# Substitutions in a nanobody designed against a HicB-like antitoxin

The target is a HicB-like antitoxin of toxin-antitoxin system domain-containing protein from Lachnospiraceae, possibly a single domain of it.

Target sequence: MTYYYPAVIRKKEDGYRVDVIDLEDCYGEGKTKEEALEDARYAGVNWLLVESEESMDFPRQTHLDDIVLGEGEEKTMLAFLMPKEGWDE

Starting nanobody, numbered sequentially along the chain: QVQLQESGGGLVQAGGSLRLSCAASGNTYRGGFVGWYRQAPGKEREFVAAIFRADRTKYADSVKGRFTISRDNAKNTVYLQMNSLKPEDTAVYYCASDALEYWGQGTQVTVSS

Predicted structure:
Amino acid sequence: MTYYYPAVIRKKEDGYRVDVIDLEDCYGEGKTKEEALEDARYAGVNWLLVESEESMDFPRQTHLDDIVLGEGEEKTMLAFLMPKEGWDE
Amino acid sequence: QVQLQESGGGLVQAGGSLRLSCAASGNTYRGGFVGWYRQAPGKEREFVAAIFRADRTKYADSVKGRFTISRDNAKNTVYLQMNSLKPEDTAVYYCASDALEYWGQGTQVTVSS
Repeated sequence: MTYYYPAVIRKKEDGYRVDVIDLEDCYGEGKTKEEALEDARYAGVNWLLVESEESMDFPRQTHLDDIVLGEGEEKTMLAFLMPKEGWDE
Repeated sequence: QVQLQESGGGLVQAGGSLRLSCAASGNTYRGGFVGWYRQAPGKEREFVAAIFRADRTKYADSVKGRFTISRDNAKNTVYLQMNSLKPEDTAVYYCASDALEYWGQGTQVTVSS
């Protein structure tokens, strides 16, 4: 099962931070955009996995067009590929 | 690649306490997540507690107020402090990281009445 949420890419002094804005305190970081995006994808899958222990009523997705960016920020849609059901990981 | 090793399990009387450790070797956790899960004989594995970036935490309802998860980044170790233990807490406890890609081998916790 794959879920989609928008993210904001923010440049930092020593790298990048990627916030998954609809998921509380969910972000990735890395020295490159690509590393920060990958880190954010893992953060989001972990967030959703733990949330699913309580319910499958996940946060609503903010539409990309509704996101207002600050100076130097970028936005993108991230895909969160959940582990398959069952025993094998 | 991350390798996880749990420790700190054992036999304890009801009402007692244990502190579990999950030590990671290799690269740090992707996504900043460590979770604790447990499995009792004949039961499905269940979620216990997790720690995320910014030290955000979540707990299963059955352990709220009794268990505390914490992290020491200098030691690359996550702890599960278990207080007021009950016989129903008896299980093998596993830590997991990286979207549940990596799991430790587990540590047994047995709570006698």

All structures and binding outcomes described here come from computational prediction, and none has been measured.

## F52M

What happens when Phe52, in the binder's CDR2, becomes methionine?

Prediction: Binding is improved. The phenylalanine lies against Asn46, Trp47 and Val50 on a target helix, whereas methionine keeps only Val50. The binder's Arg53 also loses its salt bridge to target Glu29. A flexible hydrophobic chain may fit here more easily than a rigid ring, but the contacts alone do not explain the gain. F52M is carried forward into the baseline, the best design so far, against which the next mutant is compared.

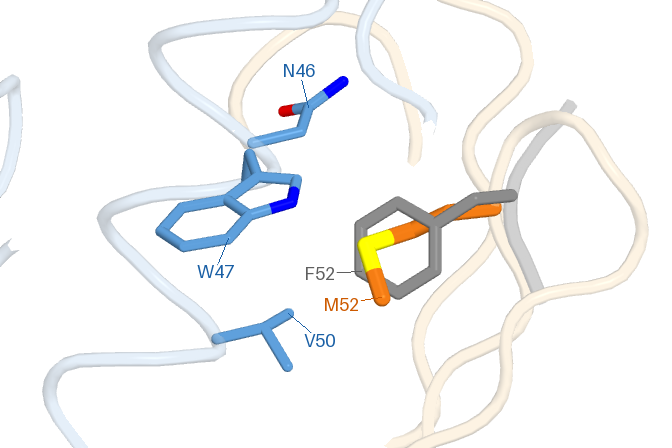
F52M beside target Asn46, Trp47 and Val50, with the old side chain in gray, the new one in orange and target residues in blue. Each close-up shows one of several predicted models, with close polar atoms joined by dashes; only those that persist from model to model count as bonds in the text.

## R30M

How does the binder respond to methionine in place of Arg30 in CDR1?

Prediction: The substitution is predicted to be deleterious. Arginine forms a salt bridge with target Glu38, and both hydrogen-bonds to and rests against target Tyr42. Methionine makes no lasting contact with the target. It has much of arginine's length but lacks the charged, hydrogen-bonding tip, which is probably what holds the side chain here. A new contact between binder Arg56 and target Glu24 does not make up the difference, and Arg30 stays.

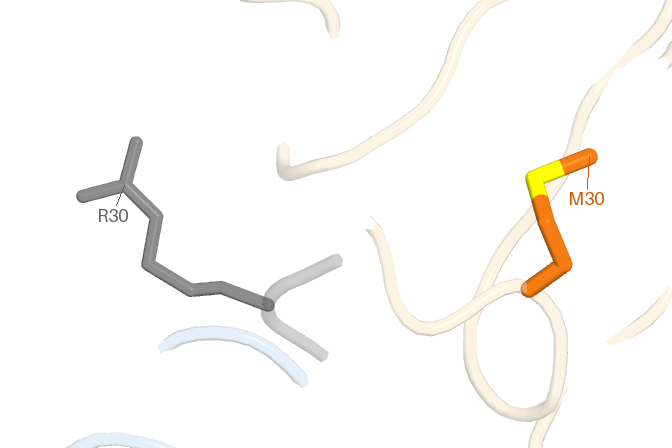
R30M, with the old binder overlaid on the new pose and no target residue near enough to be drawn.

## A99L

What follows from enlarging Ala99, in the binder's CDR3, to leucine?

Prediction: Binding is reduced. Like alanine, leucine touches target Tyr42 and Val45 and makes a backbone hydrogen bond to Asn46. The losses fall on its CDR3 neighbours: Asp98 leaves Tyr42, and Glu101 gives up both its packing and its hydrogen bond with that tyrosine. The larger side chain may disturb how the loop sits on the helix. The baseline keeps Ala99.

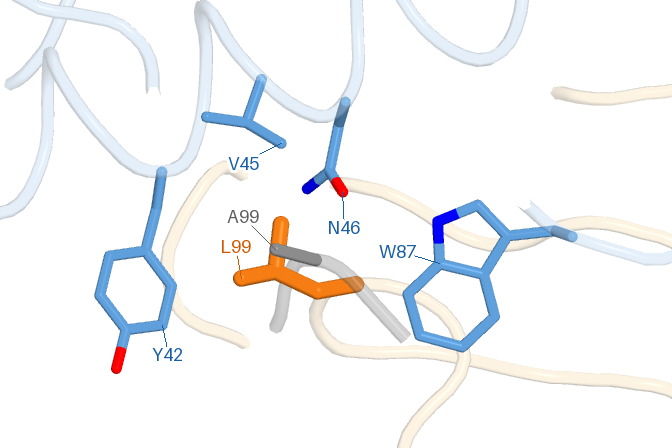
A99L with target Tyr42, Val45, Asn46 and Trp87.

## F33S

What does serine do in place of the binder's Phe33 in CDR1?

Prediction: This mutant is predicted to boost binding. Phenylalanine touches target Asn46 and Val50, while serine touches only Asn46, so the contacts offer no direct explanation. One possibility is that a small polar side chain suits the amide of Asn46 and leaves the helix more room, while other binder residues still cover Val50. F33S joins F52M in the baseline.

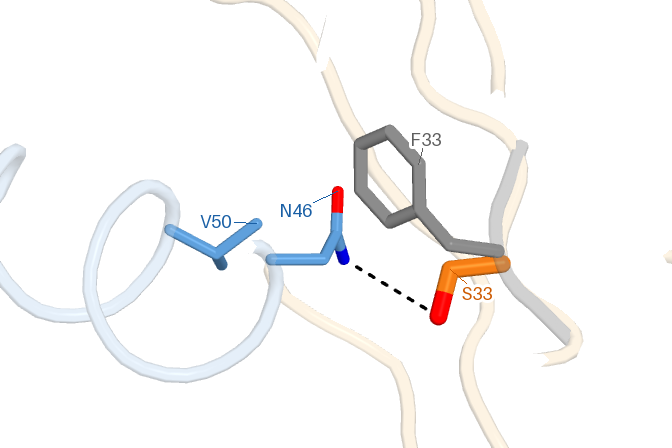
F33S with target Asn46 and Val50.

## A54G

What is the effect of changing the binder's Ala54, in CDR2, to glycine?

Prediction: The change is predicted to diminish binding. Alanine rests against Asp25 in a target loop, whereas glycine only grazes target Tyr27. Removing the methyl group takes away a small packing surface and may also loosen CDR2, since glycine allows more backbone conformations. Ala54 is retained.

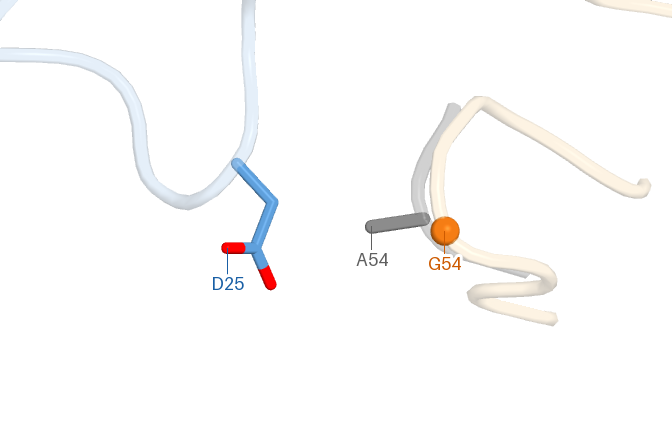
A54G with target Asp25.

## K58H

How does histidine compare with lysine at position 58 of the binder's CDR2?

Prediction: Predicted binding is reduced. Lysine lays its chain against target Val50 and Glu54 and forms salt bridges with Glu51 and Glu54. Histidine preserves the packing but loses the salt bridges. It is shorter and mostly uncharged at neutral pH, so it is probably a poorer partner for this acidic end of the helix. Lys58 remains.

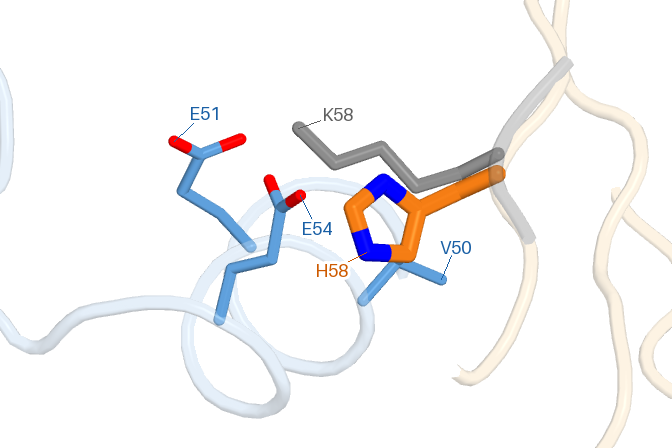
K58H with target Val50, Glu51 and Glu54.

## G31T

What happens if Gly31, in the binder's CDR1, becomes threonine?

Prediction: The substitution is predicted to be strongly deleterious. Glycine makes a backbone hydrogen bond to target Asp39, and threonine holds no stable contact. The effects spread: binder Arg30 loses its salt bridge to Glu38, framework Phe47 leaves target Val50, and binder Ala99 leaves target Tyr42. Binder Arg53 gains a contact with target Ala43. A branched side chain may prevent the backbone from approaching Asp39, shifting the binder as a result. Gly31 is kept.

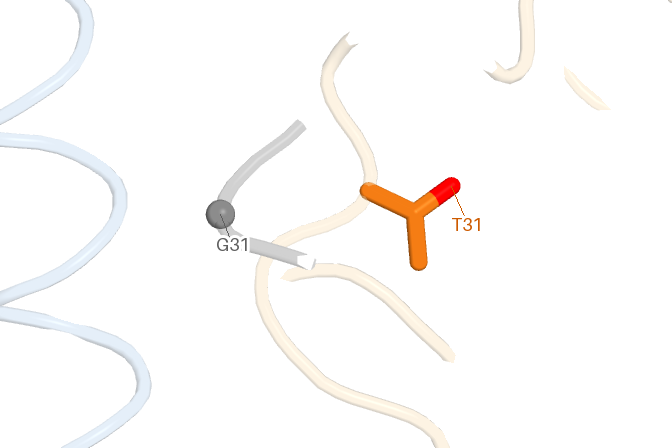
G31T, with the old binder superimposed on the new pose and no target residue within drawing range.

## G31A

And what if the binder's Gly31 becomes alanine?

Prediction: Here too, predicted binding is greatly reduced. The backbone hydrogen bond to target Asp39 disappears with nothing to replace it, and binder Arg30 again loses its salt bridge to target Glu38. Since even a methyl group has this effect, the position probably needs either the close approach or the backbone shape that glycine permits. The baseline is unchanged.

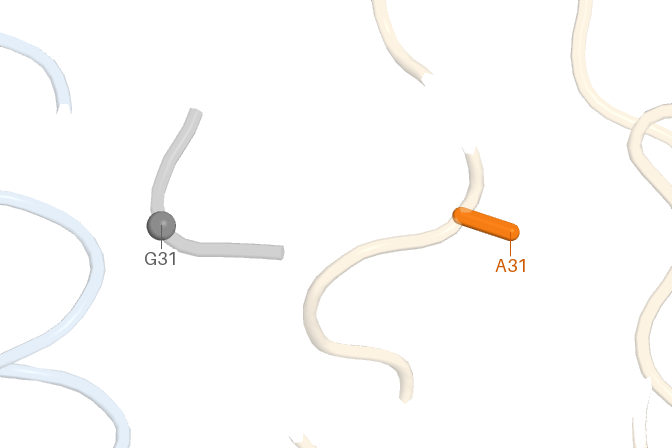
G31A, with the old binder overlaid on the new pose and no target residue close enough to appear.

## R30L

How does leucine fare in place of the binder's Arg30?

Prediction: It is predicted to diminish binding sharply. Arginine's interactions with target Glu38 and Tyr42 vanish, and leucine finds no lasting partner. The binder also loses the Gly31 hydrogen bond to Asp39, the Phe47 contact with Val50 and the Ala99 contact with Tyr42, while its Arg53 picks up target Ala43. As with methionine, a nonpolar side chain seems unable to stand in for arginine's polar tip. Arg30 stays.

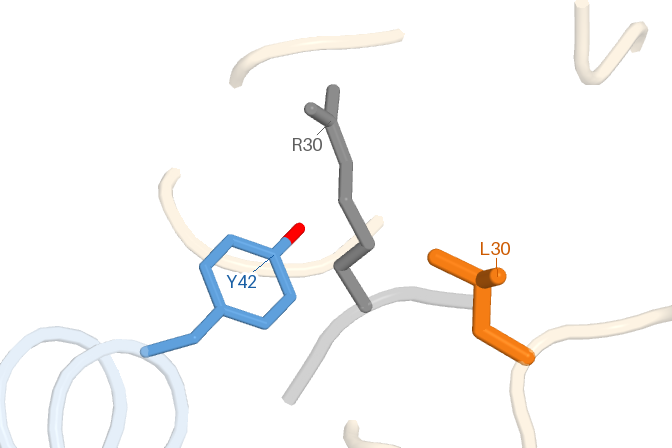
R30L with target Tyr42, the old binder being overlaid on the new pose.

## D98G

What comes of replacing Asp98, in the binder's CDR3, with glycine?

Prediction: Binding is much reduced. Aspartate lies against target Tyr42, while glycine only brushes Tyr42 and Asn46. That modest loss does not readily account for so large an effect. Aspartate may also help hold CDR3 in shape, a role that flexible glycine would fill poorly. Asp98 is retained.

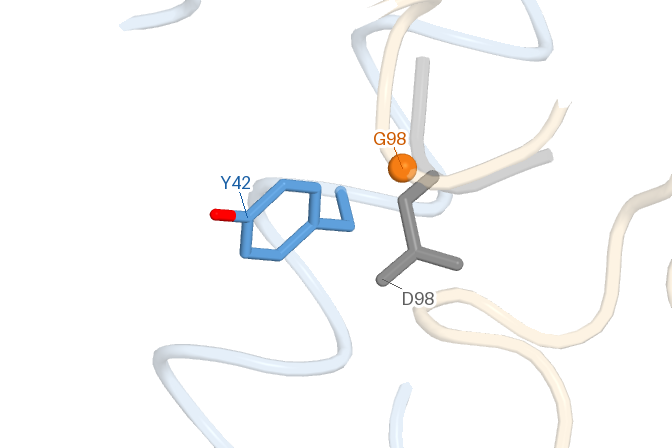
D98G with target Tyr42.

## R30P

What does proline do at the binder's position 30?

Prediction: This mutant is predicted to be highly deleterious. Arginine's hold on target Glu38 and Tyr42 gives way to a glancing contact with Asp39. In CDR3, Ala99 and Glu101 also lose their packing against Tyr42, and Glu101 loses its hydrogen bond to it. Like methionine and leucine, proline has no charge or hydrogen-bond donor to offer, and its ring may additionally distort CDR1. The baseline keeps arginine.

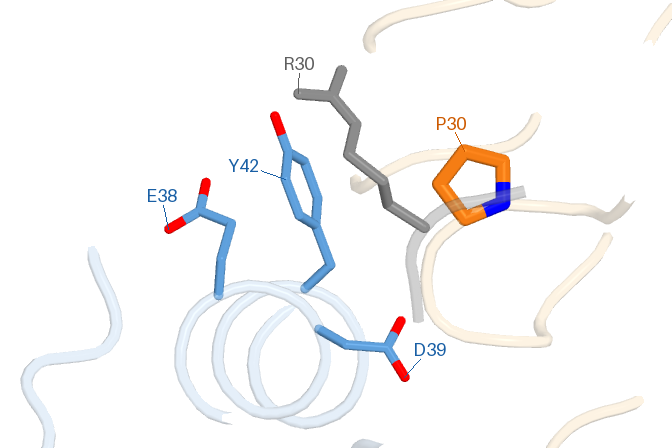
R30P with target Glu38, Asp39 and Tyr42.

## G32D

What happens when Gly32, in the binder's CDR1, becomes aspartate?

Prediction: Predicted binding is greatly reduced. Glycine only skims target Asp39, whereas aspartate settles against target Tyr42. Around this new contact, the loop's interactions change. Binder Arg30 trades its salt bridge with Glu38 for one with Asp39 and loses its hydrogen bond to Tyr42, while binder Gly31 loses its hydrogen bond to Asp39. Binder Arg53 gains target Ala43. Making room for a side chain here probably costs more than the added contacts return. Gly32 stays.

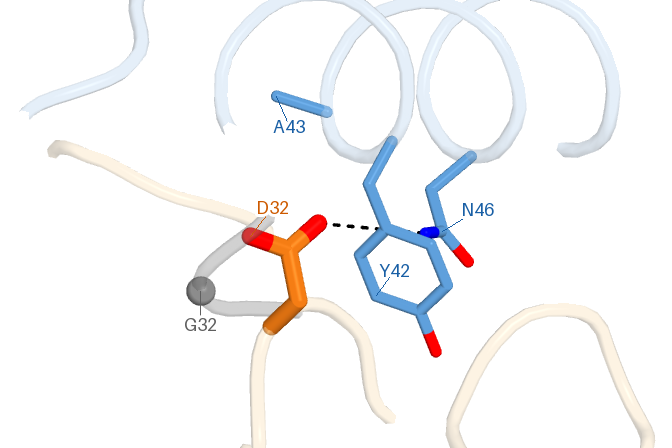
G32D with target Tyr42, Ala43 and Asn46.

## R53S

How does serine compare with the binder's Arg53 in CDR2?

Prediction: The substitution is predicted to diminish binding. Both residues touch Tyr27, on a target strand, and hydrogen-bond to its backbone. Only arginine also forms a salt bridge with Asp39 on the target helix. With the strand contacts preserved, the missing charge pair is the likeliest cause. Arg53 remains in the baseline.

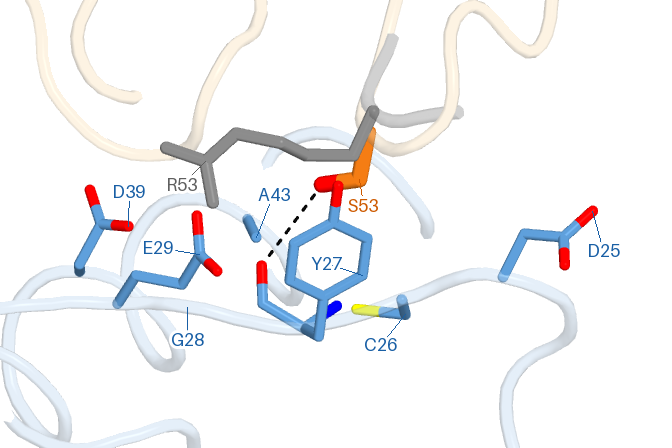
R53S with the target stretch from Asp25 to Glu29, along with Asp39 and Ala43.

## A50G

What is the effect of glycine in place of Ala50 in the binder's CDR2?

Prediction: Binding is reduced. The binder's alanine sits against the target's Val50, and glycine makes no persistent contact. The methyl group probably completes the nonpolar surface around that valine, so removing it would leave a gap. Ala50 is kept.

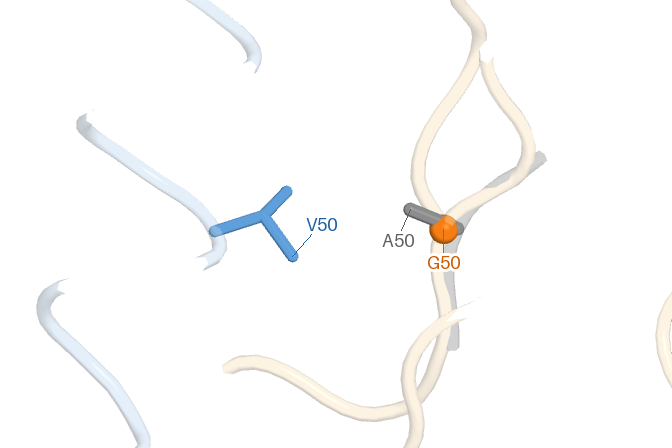
A50G with target Val50.

## A99L with Ser33 present

How does leucine at the binder's position 99 behave now that the baseline includes F33S?

Prediction: It is predicted to be strongly deleterious. In this baseline, alanine touches target Tyr42 and Val45. Leucine keeps those contacts, reaches Asn46 and Leu49, and makes a backbone hydrogen bond to Asn46. Elsewhere in the binder, however, Arg30 loses its salt bridge to Glu38, Phe47 leaves Val50 and Asp98 leaves Tyr42. In both backgrounds, then, leucine comes with the separation of Asp98 from Tyr42, suggesting that its bulk displaces other parts of the interface. Ala99 stays.

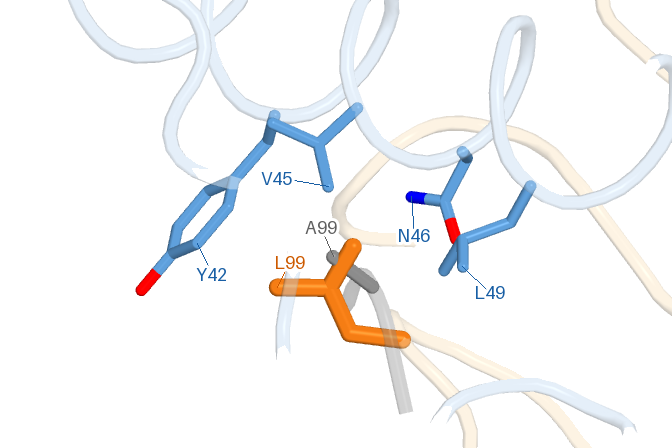
A99L with target Tyr42, Val45, Asn46 and Leu49.

## G32R

What follows when the binder's Gly32 becomes arginine?

Prediction: Predicted binding is far lower. Glycine's light touch on target Asp39 is lost, and arginine establishes no stable contact despite the acidic residues in this region. Because negative and positive side chains both do poorly here, the cause is more likely size or backbone shape than the sign of the charge. The baseline retains Gly32.

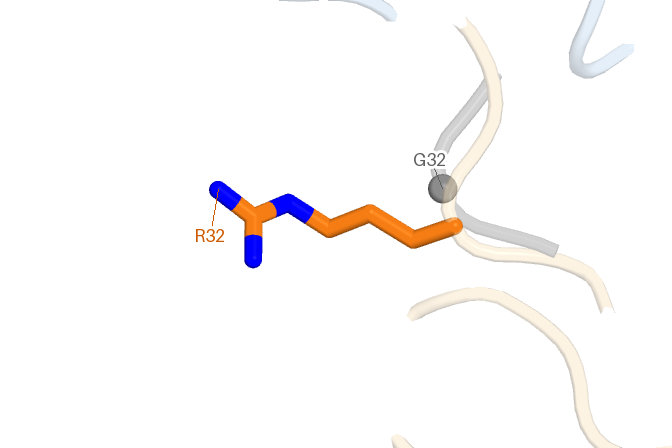
G32R, with no target residue near enough to be shown.

## What this target wants from a binder

The best design overall carries F33S and F52M. Its predicted binding is much improved over the starting nanobody, and the modelled interface has moderate confidence.

Final sequence: QVQLQESGGGLVQAGGSLRLSCAASGNTYRGGSVGWYRQAPGKEREFVAAIMRADRTKYADSVKGRFTISRDNAKNTVYLQMNSLKPEDTAVYYCASDALEYWGQGTQVTVSS

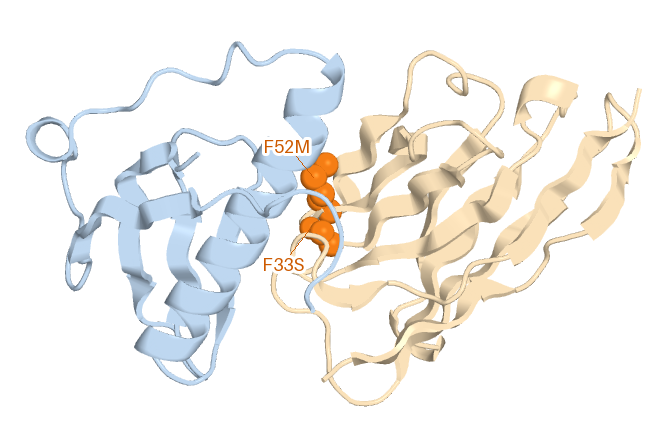
The whole final complex, with the target in pale blue, the binder in pale orange and the side chains that differ from the start as orange spheres.

The predictions favor positive side chains facing the acidic residues along the target helix. The binder's Arg30 pairs with Glu38, Arg53 with Asp39, and Lys58 with Glu51 and Glu54. Framework Lys64 also pairs with Glu54, though it was not varied.

They also favor keeping target Tyr42 surrounded by the binder's Arg30, Asp98, Ala99 and Glu101, and target Val50 covered by nonpolar surface from Phe47, Ala50, Met52 and the chain of Lys58. At the edges, the binder's Ala54 meets Asp25, while the untested Arg56, Leu100 and Trp103 meet Trp47, Leu49 and Trp87, respectively.

Near target Asn46, the predictions favor modest bulk on the binder: serine over phenylalanine at 33, methionine over phenylalanine at 52, and alanine over leucine at 99. They argue against adding side chains at Gly31 or Gly32, removing the positive charge at 30, 53 or 58, and trimming Ala50, Ala54 or Asp98 to glycine.